# Substitutions in a minibinder against a Knr4/Smi1-like protein

The target is a Knr4/Smi1-like domain-containing protein from Bacillus.

Target sequence: MVEWDFAESPVSEDQIHKIESKLGIKFPTDYIECVKKNGGGTPTPEVFDAGKRKEAVFGYLYSFHEDSNSYIMNAYNRYRDGRMAKGLIPFADDAFGNEICFDFRKNQHNPTICFWDHEIAFENSGKAVFYICDSFTELINSLREYEEEE

Starting binder sequence: GSEGRISKFLKVRIPVEQPDGVYEVQITVPKRKGDPRYYFKAKSNGLSQEILDEVVDAYADELIEIIN

A model of the two together, with the target as the first chain:
Amino acid sequence: MVEWDFAESPVSEDQIHKIESKLGIKFPTDYIECVKKNGGGTPTPEVFDAGKRKEAVFGYLYSFHEDSNSYIMNAYNRYRDGRMAKGLIPFADDAFGNEICFDFRKNQHNPTICFWDHEIAFENSGKAVFYICDSFTELINSLREYEEEE
Amino acid sequence: GSEGRISKFLKVRIPVEQPDGVYEVQITVPKRKGDPRYYFKAKSNGLSQEILDEVVDAYADELIEIIN
Repeated sequence: MVEWDFAESPVSEDQIHKIESKLGIKFPTDYIECVKKNGGGTPTPEVFDAGKRKEAVFGYLYSFHEDSNSYIMNAYNRYRDGRMAKGLIPFADDAFGNEICFDFRKNQHNPTICFWDHEIAFENSGKAVFYICDSFTELINSLREYEEEE
Repeated sequence: GSEGRISKFLKVRIPVEQPDGVYEVQITVPKRKGDPRYYFKAKSNGLSQEILDEVVDAYADELIEIIN
């Protein structure tokens, strides 16, 4: 079971729907049910695999509070310079300045989850995106404790 | 090989006293080449980013030594 620490005050679904309208997308229902209660929070356990990037660390869910340091529109707007494809919507960060995104590019009604690598995007934005899994729930269920040995 | 072994980040929780109470601040420090301070992530409910930055600055040298 994942625990969320440092979650900000709950938001209404109306506030989430306002952001959906600004972005021109619909967030998956499983994400909405989590983020309305836990936005701005960080999970325990926190480790996941992003394709070949083993043992990535889930950072913080972006927040729907406009005055939050972690406001989701600030994260989205940061990458409108061509580094990130428009169909990628960042919903969380990792511990290294990368983004965990919904990927709406292949199906705008059923996005997958992908990882966006900021260092690769600086050099070649077309190669910065790595598939993780098919849903927010699948990602959350994959979270595990950090282990030092393999 | 040592692949997959990551002792390359540190999470700490630090009590920070303010006039209106004590806040818990979590700092996440990934080990990186160069100056890791750009990648410190501090979070607390109720503290401004300015205060969070001051907390990071106060603990930065200690945290860097621990992760290295």

Every structure and every effect on binding described here comes from computed models of the complex, not from measurement.

## Step 1: Q26I+Y39R

On the binder's second strand, Q26 lies against target F6 and hydrogen-bonds to target Y60. On its third strand, Y39 rests on target F96. On this prediction, Q26I+Y39R would make binding weaker, and the model finds no reliable placement for the binder. Isoleucine cannot make the glutamine's side-chain hydrogen bond, which may contribute, but the pair does not reveal which substitution is responsible. The starting design remains the parent sequence.

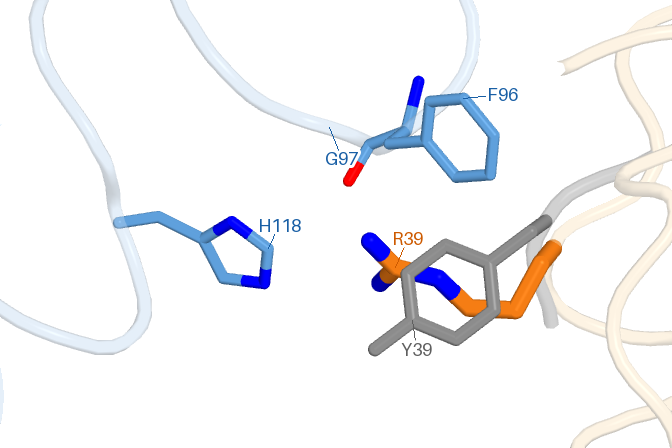
Binder substitution Y39R, with the old side chain in gray, the new one in orange, and target F96, G97 and H118 in blue. In every panel, a dashed line is a polar contact in that particular model; the text counts only contacts that most of the models share.

## Step 2: K8F+F9R

On the binder's first strand, K8 only grazes target F96 and Y146, while F9 sits against target V57 and Y146. My guess from the model is that K8F+F9R weakens binding. No dependable complex emerges. A charged arginine is probably a poor replacement for a ring lying on nonpolar side chains, although K8F may share the blame.

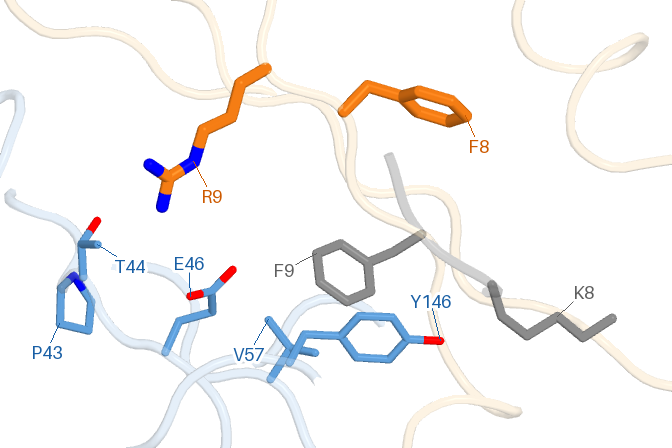
Binder substitutions K8F+F9R, with target P43, T44, E46, V57 and Y146.

## Step 3: K41R+L52D

Binder K41, on the third strand, forms a salt bridge with target D93, and L52, in the binder's helix, brushes target N69. Honestly, the K41R+L52D mutant looks like a wash in the prediction, so it is not kept.

R41 lies against target F6 and Y60 and hydrogen-bonds to target S70 and the G40 backbone, while D52 has no lasting partner. The binder shifts, gaining some contacts and losing others, including the salt bridge from its K11 to target E46. The gains and losses plausibly cancel.

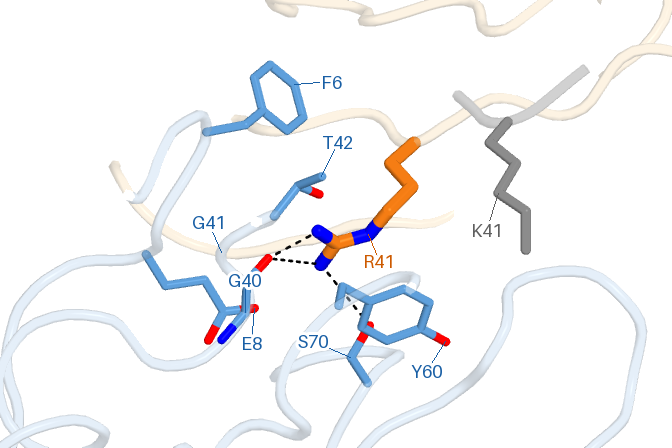
Binder substitution K41R, with target F6, E8, G40, Y60 and S70.

## Step 4: G4H+K11Y

Binder G4, in the N-terminal loop, skims target E55 and E150. Binder K11, on the first strand, pairs its charge with target E46. Swap in G4H+K11Y and the design ends up a weaker predicted binder, with no well-defined position on the target. Losing the salt bridge is a likely cost, though replacing a flexible glycine could also matter.

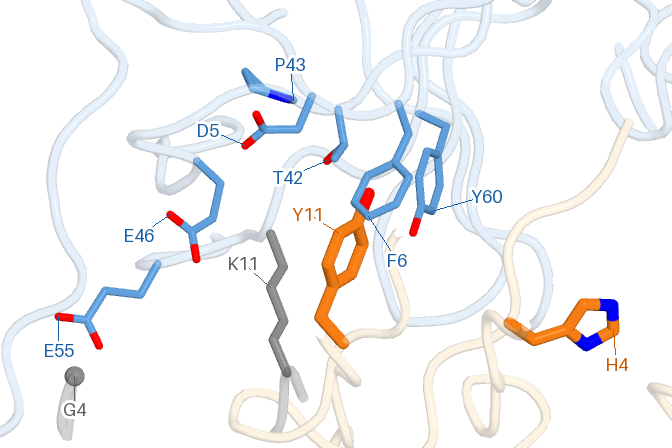
Binder substitutions G4H+K11Y, with target T42, P43, E46 and E55.

## Step 5: R5K+R13H

The binder's loop residue R5 leans on target E148. Its first-strand R13 contacts target F6 and forms a salt bridge with target D5. Built from the parent sequence, the R5K+R13H variant is predicted to be the weaker binder, and its placement is too uncertain to read contacts from. R13H is the more natural suspect, since histidine is shorter and mostly uncharged, whereas lysine preserves the charge.

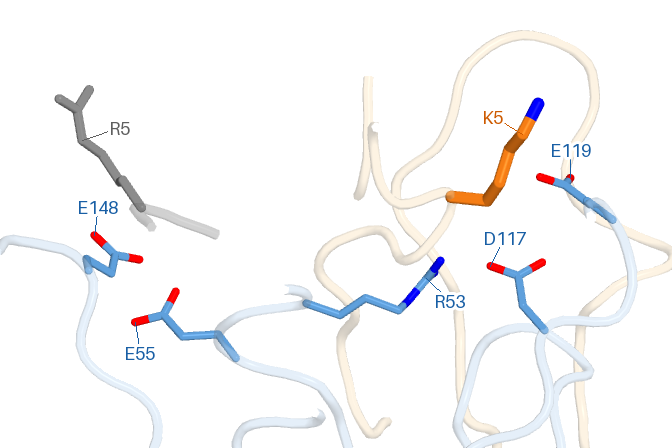
Binder substitution R5K, with target R53, E55, D117, E119 and E148.

## Step 6: I6T

Binder I6, in the N-terminal loop, makes a backbone hydrogen bond to target Y146. On this prediction, I6T would make binding no different. T6 rests against Y146 instead of hydrogen-bonding to it, apparently an even trade, and the parent sequence keeps its isoleucine.

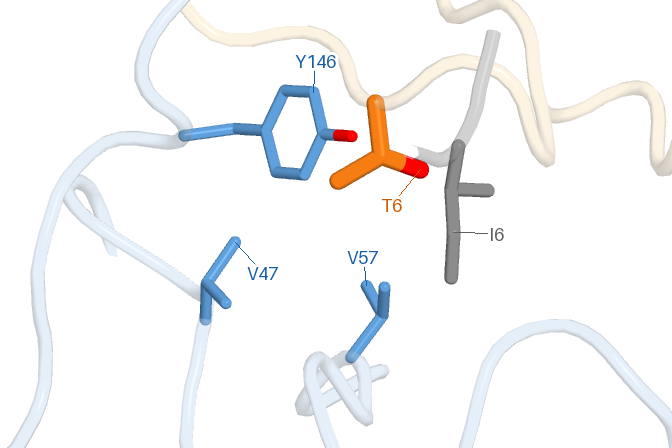
Binder substitution I6T, with target V47, V57 and Y146.

## Step 7: N45A

In the loop after the binder's third strand, N45 touches target F6 and hydrogen-bonds to the target backbone at F6 and A7. My guess, going by the computation, is that N45A weakens binding. The binder no longer docks convincingly. Alanine probably fails because it removes the polar group and is too small to offer much packing in return.

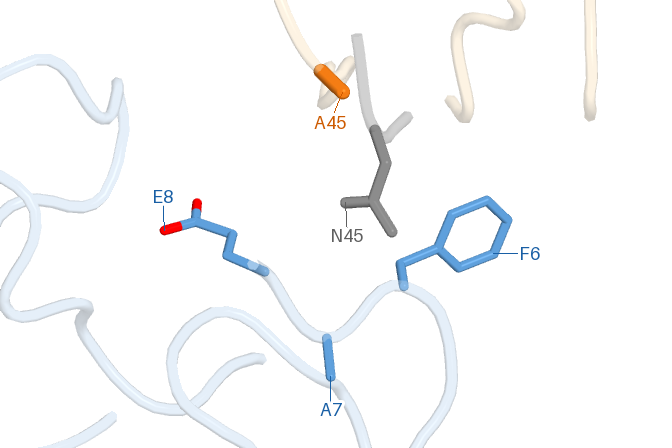
Binder substitution N45A, with target F6, A7 and E8.

## Step 8: E3R+R5P

Binder E3 has only a glancing contact with target E150, and binder R5 lies on target E148. The modelled E3R+R5P mutant honestly looks like a wash and is set aside. R3 forms a salt bridge with target E147, while P5 makes no consistent contact. One arginine may simply be standing in for another beside the target's acidic tail.

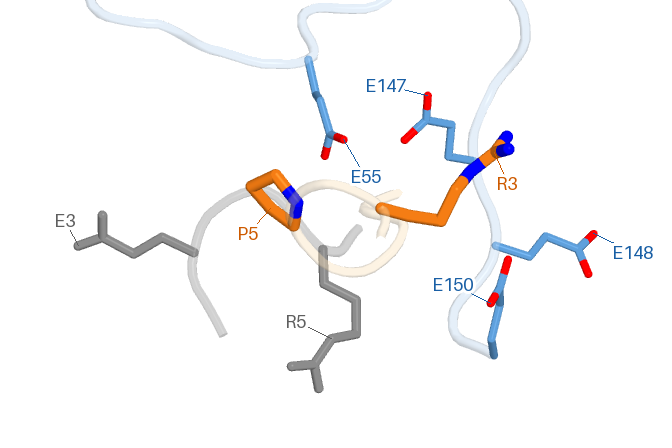
Binder substitutions E3R+R5P, with target E55, E147, E148 and E150.

## Step 9: S44L

The binder's loop residue S44 only just reaches target F6. Swap in S44L and binding is expected to end up weaker, with no trustworthy arrangement of the complex. So faint an original contact does not explain the loss. Perhaps this loop position accommodates a bulky nonpolar side chain poorly.

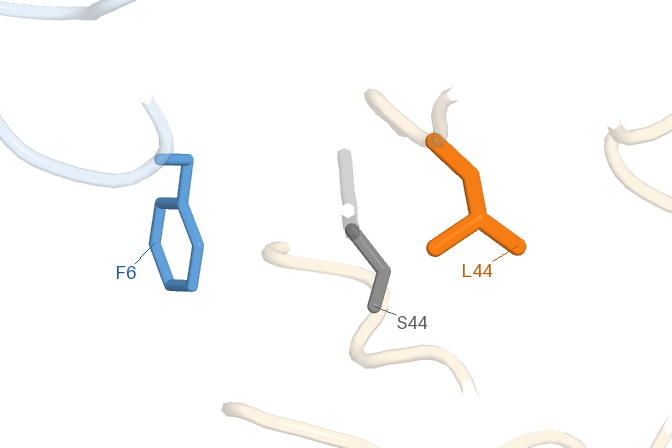
Binder substitution S44L, with target F6.

## Step 10: P30V+S44N

Binder P30, on the second strand, sits against target F96, and binder S44 grazes target F6. The P30V+S44N variant, built from the parent sequence, is computed to be the stronger binder, and both substitutions are carried forward.

V30 still meets F96, and N44 only brushes target F6 and N69. The binder shifts, however, and gains hydrogen bonds from its I6 backbone to target E55, from K11 to target T44, and from R32 to the backbone of target K54. Valine generally suits a strand better than proline and may allow this seating, but neither substitution is tested alone.

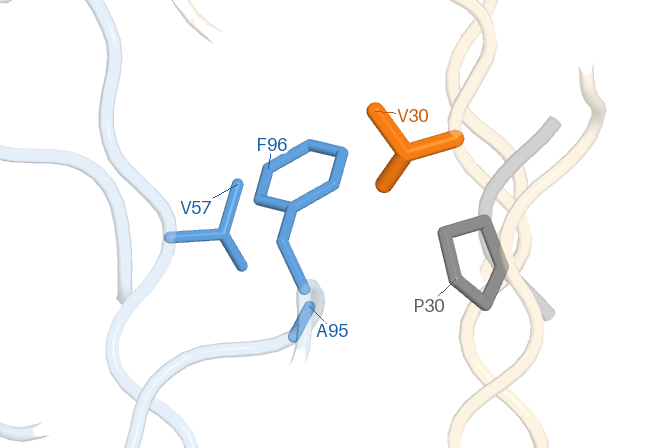
Binder substitution P30V, with target V57, A95 and F96.

## Step 11: R5V+F9L

In the new parent sequence, binder R5 lies along target K54 and E55, forming a salt bridge with the latter. Binder F9 covers target E46, V57 and Y146. On this prediction, R5V+F9L would make binding weaker.

L9 keeps the same neighbours, but V5 scarcely reaches E55. Despite some new contacts elsewhere, the salt bridges from binder K11 to target E46 and binder R37 to target E119 also disappear. Reduced charge pairing is a plausible cause, though the smaller side chain at position 9 may contribute.

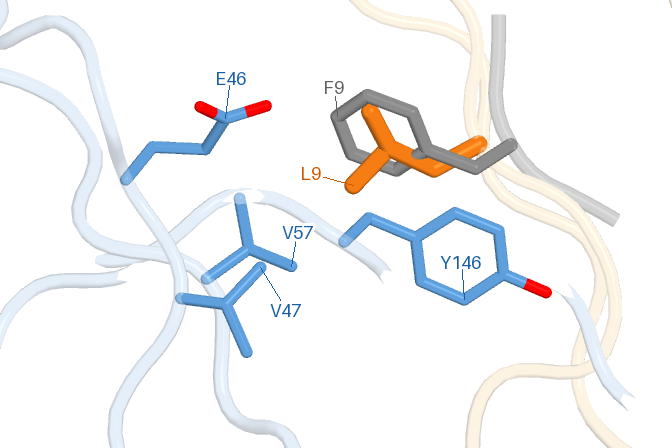
Binder substitution F9L, with target E46, V47, V57 and Y146.

## Step 12: I6N+K41Y

Binder I6 holds target E55 and Y146 through packing and backbone hydrogen bonds. Binder K41 lies across target Y60 and A95 and pairs with target D93. My guess from the prediction is that I6N+K41Y weakens binding greatly.

N6 retains only the backbone bond to E55, and nearby binder R5 and F9 lose some packing. Y41 remains well engaged, contacting target G59, Y60 and A95 and hydrogen-bonding to D93 and the Y60 backbone. This points toward a loosened N-terminal loop, without excluding a cost from the tyrosine's bulk.

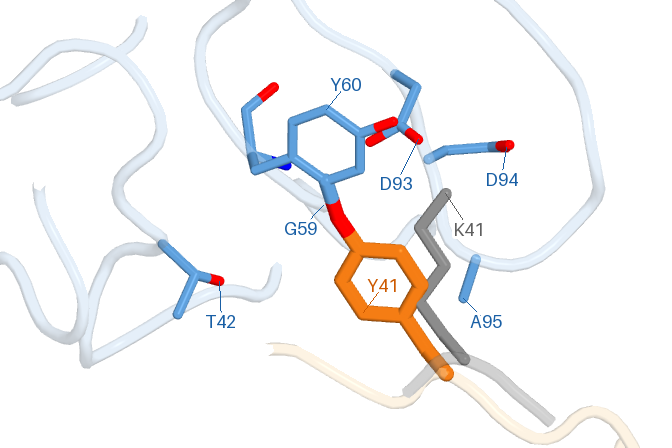
Binder substitution K41Y, with target G59, Y60, D93 and A95.

## Step 13: F9W

Binder F9 rests on target E46, V57 and Y146. Honestly, the F9W mutant looks like a wash in the model, so phenylalanine stays. The larger ring also reaches target V47, but binder K11 loses its hydrogen bond to target T44, and binder R32 loses contacts with target K54 and F96. The extra packing seems to be paid for elsewhere.

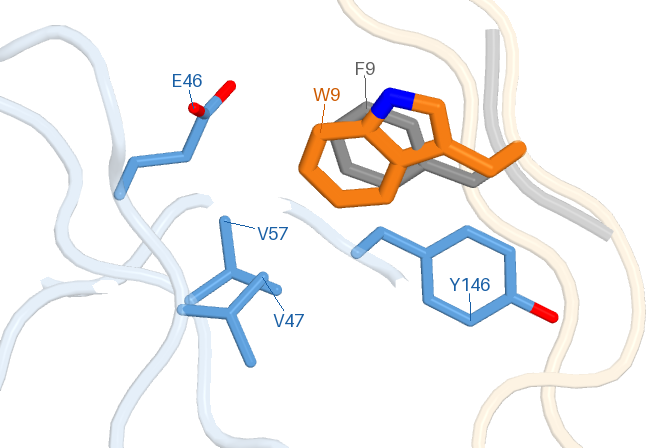
Binder substitution F9W, with target E46, V47, V57 and Y146.

## Step 14: N45L

Binder N45 now hydrogen-bonds to the backbone of target F6 and touches target E8. Swap in N45L and the design ends up a stronger binder by prediction, becoming the parent sequence.

L45 gives up the hydrogen bond but stays against E8. Elsewhere, binder S2 gains a backbone hydrogen bond to target R53, while binder F9 and R32 lose some contacts. Taken with N45A, this suggests that position 45 needs enough side chain to meet the target, and that nonpolar packing can replace the hydrogen bond.

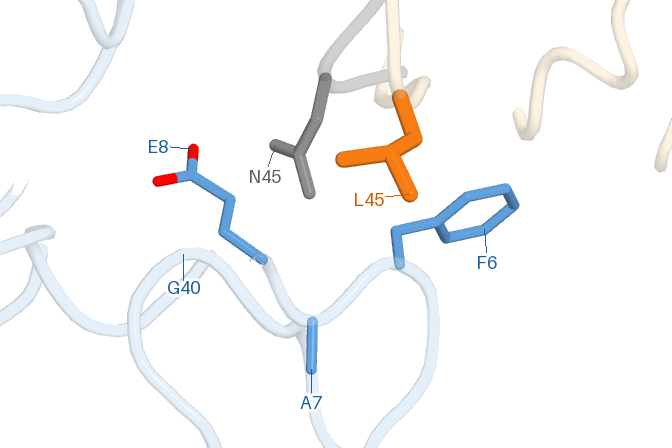
Binder substitution N45L, with target F6, A7, E8 and G40.

## Step 15: R5Y+Y39L

Binder R5 lies along target K54 and E55, with salt bridges to target E55 and E149. Binder Y39 contacts target F96. Made from the updated parent sequence, the R5Y+Y39L variant is expected to be the weaker binder.

Y5 keeps only the K54 contact, L39 still meets F96, and binder S2 loses its bond to target R53. The missing positive charge is a likely cause, although losing the ring at position 39 could add to it.

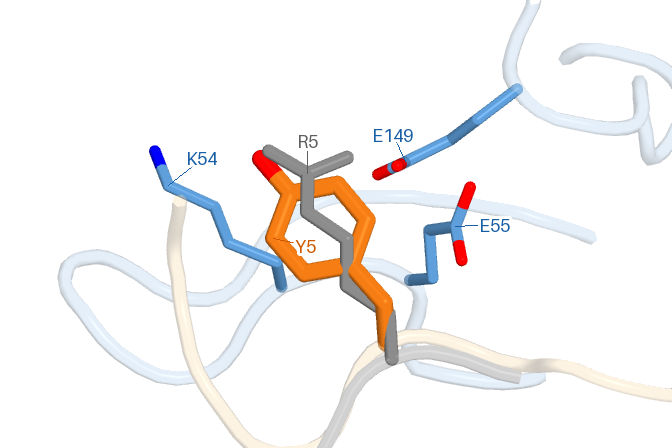
Binder substitution R5Y, with target K54, E55 and E149.

## Step 16: R5S+L47T

Binder R5 pairs with target E55 and E149, and the binder's loop residue L47 makes a backbone hydrogen bond to target N69. On this prediction, R5S+L47T would make binding much weaker.

T47 preserves its backbone bond, but S5 hardly reaches target K54 and E55, and binder S2 and R32 lose hydrogen bonds to the same region. Since step 10, every variant lacking R5 has fared worse. The arginine therefore seems important in this seating, though each of those variants carries a second substitution.

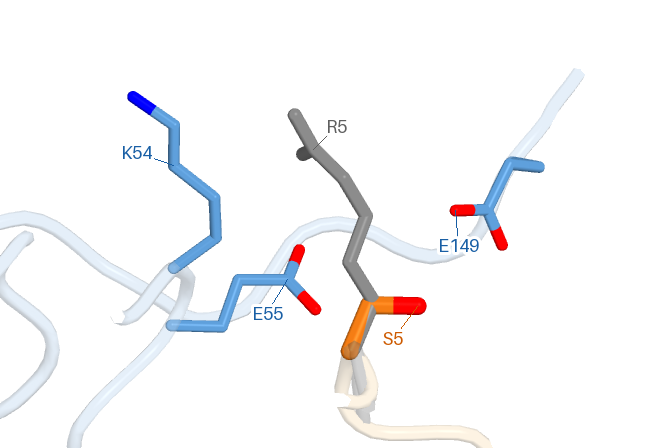
Binder substitution R5S, with target K54, E55 and E149.

## Step 17: F9W

With L45 in the parent sequence, binder F9 touches target E46 and Y146. My guess from this model is that F9W weakens binding sharply. W9 adds contacts with target V47 and V57, while binder R13 comes away from target F6, but these changes do not explain so large a drop. The same substitution is neutral in step 13, so an outcome need not transfer between even closely related sequences.

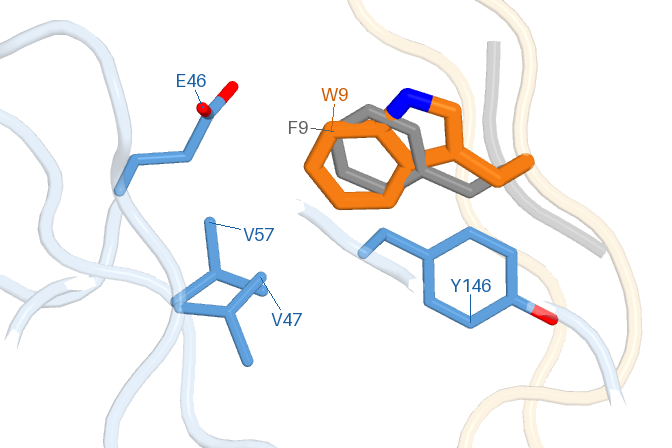
Binder substitution F9W, with target E46, V47, V57 and Y146.

## Step 18: Y39R

Binder Y39 lies against target F96. The predicted Y39R mutant honestly looks like a wash and is not adopted. R39 also lies against F96, probably because arginine's long chain and flat end can cover a ring much as tyrosine does. This casts suspicion on Q26I in step 1, although the parent sequence has changed since then.

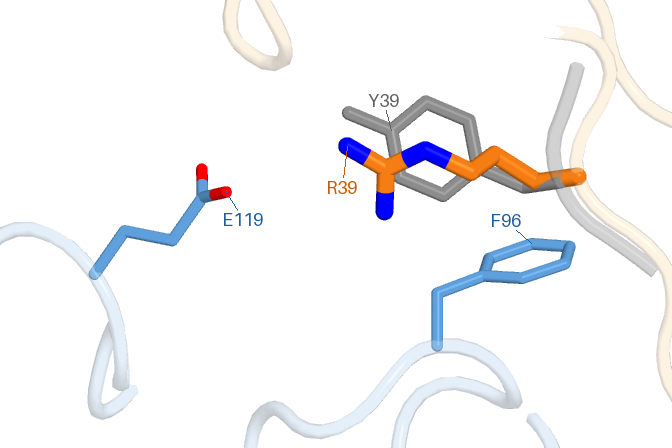
Binder substitution Y39R, with target F96 and E119.

## Step 19: K41M+N44S

Binder K41 contacts target Y60 and A95 and forms a salt bridge with target D93, while binder N44 skims target F6. Swap in K41M+N44S and the design ends up a stronger modelled binder, so both are kept.

M41 loses the salt bridge but fits against target G59, Y60 and A95. The restored S44 remains marginal, and binder L45 now also reaches target F6. Methionine plausibly suits this largely nonpolar patch by filling it without burying a charge, though a contribution from N44S cannot be separated out.

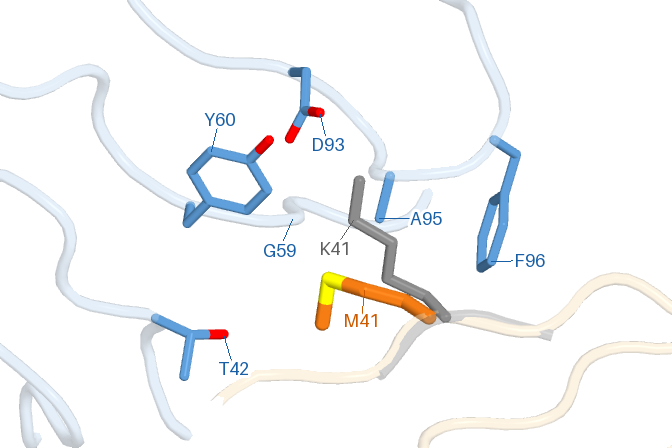
Binder substitution K41M, with target G59, Y60, D93, A95 and F96.

## The resulting design: P30V+K41M+N45L

The design from step 19 is the best overall. It is predicted to bind far better than the starting design, and its interface is modelled with confidence.

Final binder sequence: GSEGRISKFLKVRIPVEQPDGVYEVQITVVKRKGDPRYYFMAKSLGLSQEILDEVVDAYADELIEIIN

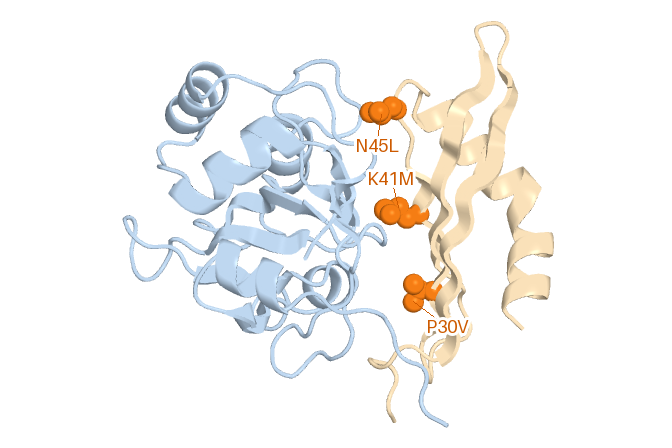
The whole final complex, with the target in pale blue, the binder in pale orange, and the side chains from P30V+K41M+N45L as orange spheres.

## What this target wants from a binder

The predictions favor side chains that cover the target's aromatic and nonpolar patches. Binder I6 and F9 meet target Y146, V30 and Y39 meet target F96, M41 lies on target G59, Y60 and A95, and L45 lies on target F6 and E8. Leucine at 45 is the only gain shown by a single substitution, while valine at 30 and methionine at 41 are supported by paired changes. Position 39 accepts either tyrosine or arginine.

Around these patches, the models favor long, positively charged side chains facing acidic ones: binder R5, K11, R13 and R37 pair with target E55, E46, D5 and E119, respectively. Binder Q26 and K43 add packing on target F6, and backbone hydrogen bonds from binder I6 and L47 help hold the loops. Target D93 does not appear to need a charged partner.

The predictions argue against alanine at binder position 45, leucine at 44 and replacing phenylalanine at 9, even with a tryptophan that touches more of the target. Less certainly, because the evidence comes from pairs, they discourage I6N+K41Y, replacing Q26 with isoleucine, and removing the positive charge at 11, at 13 or, in the final seating, at 5.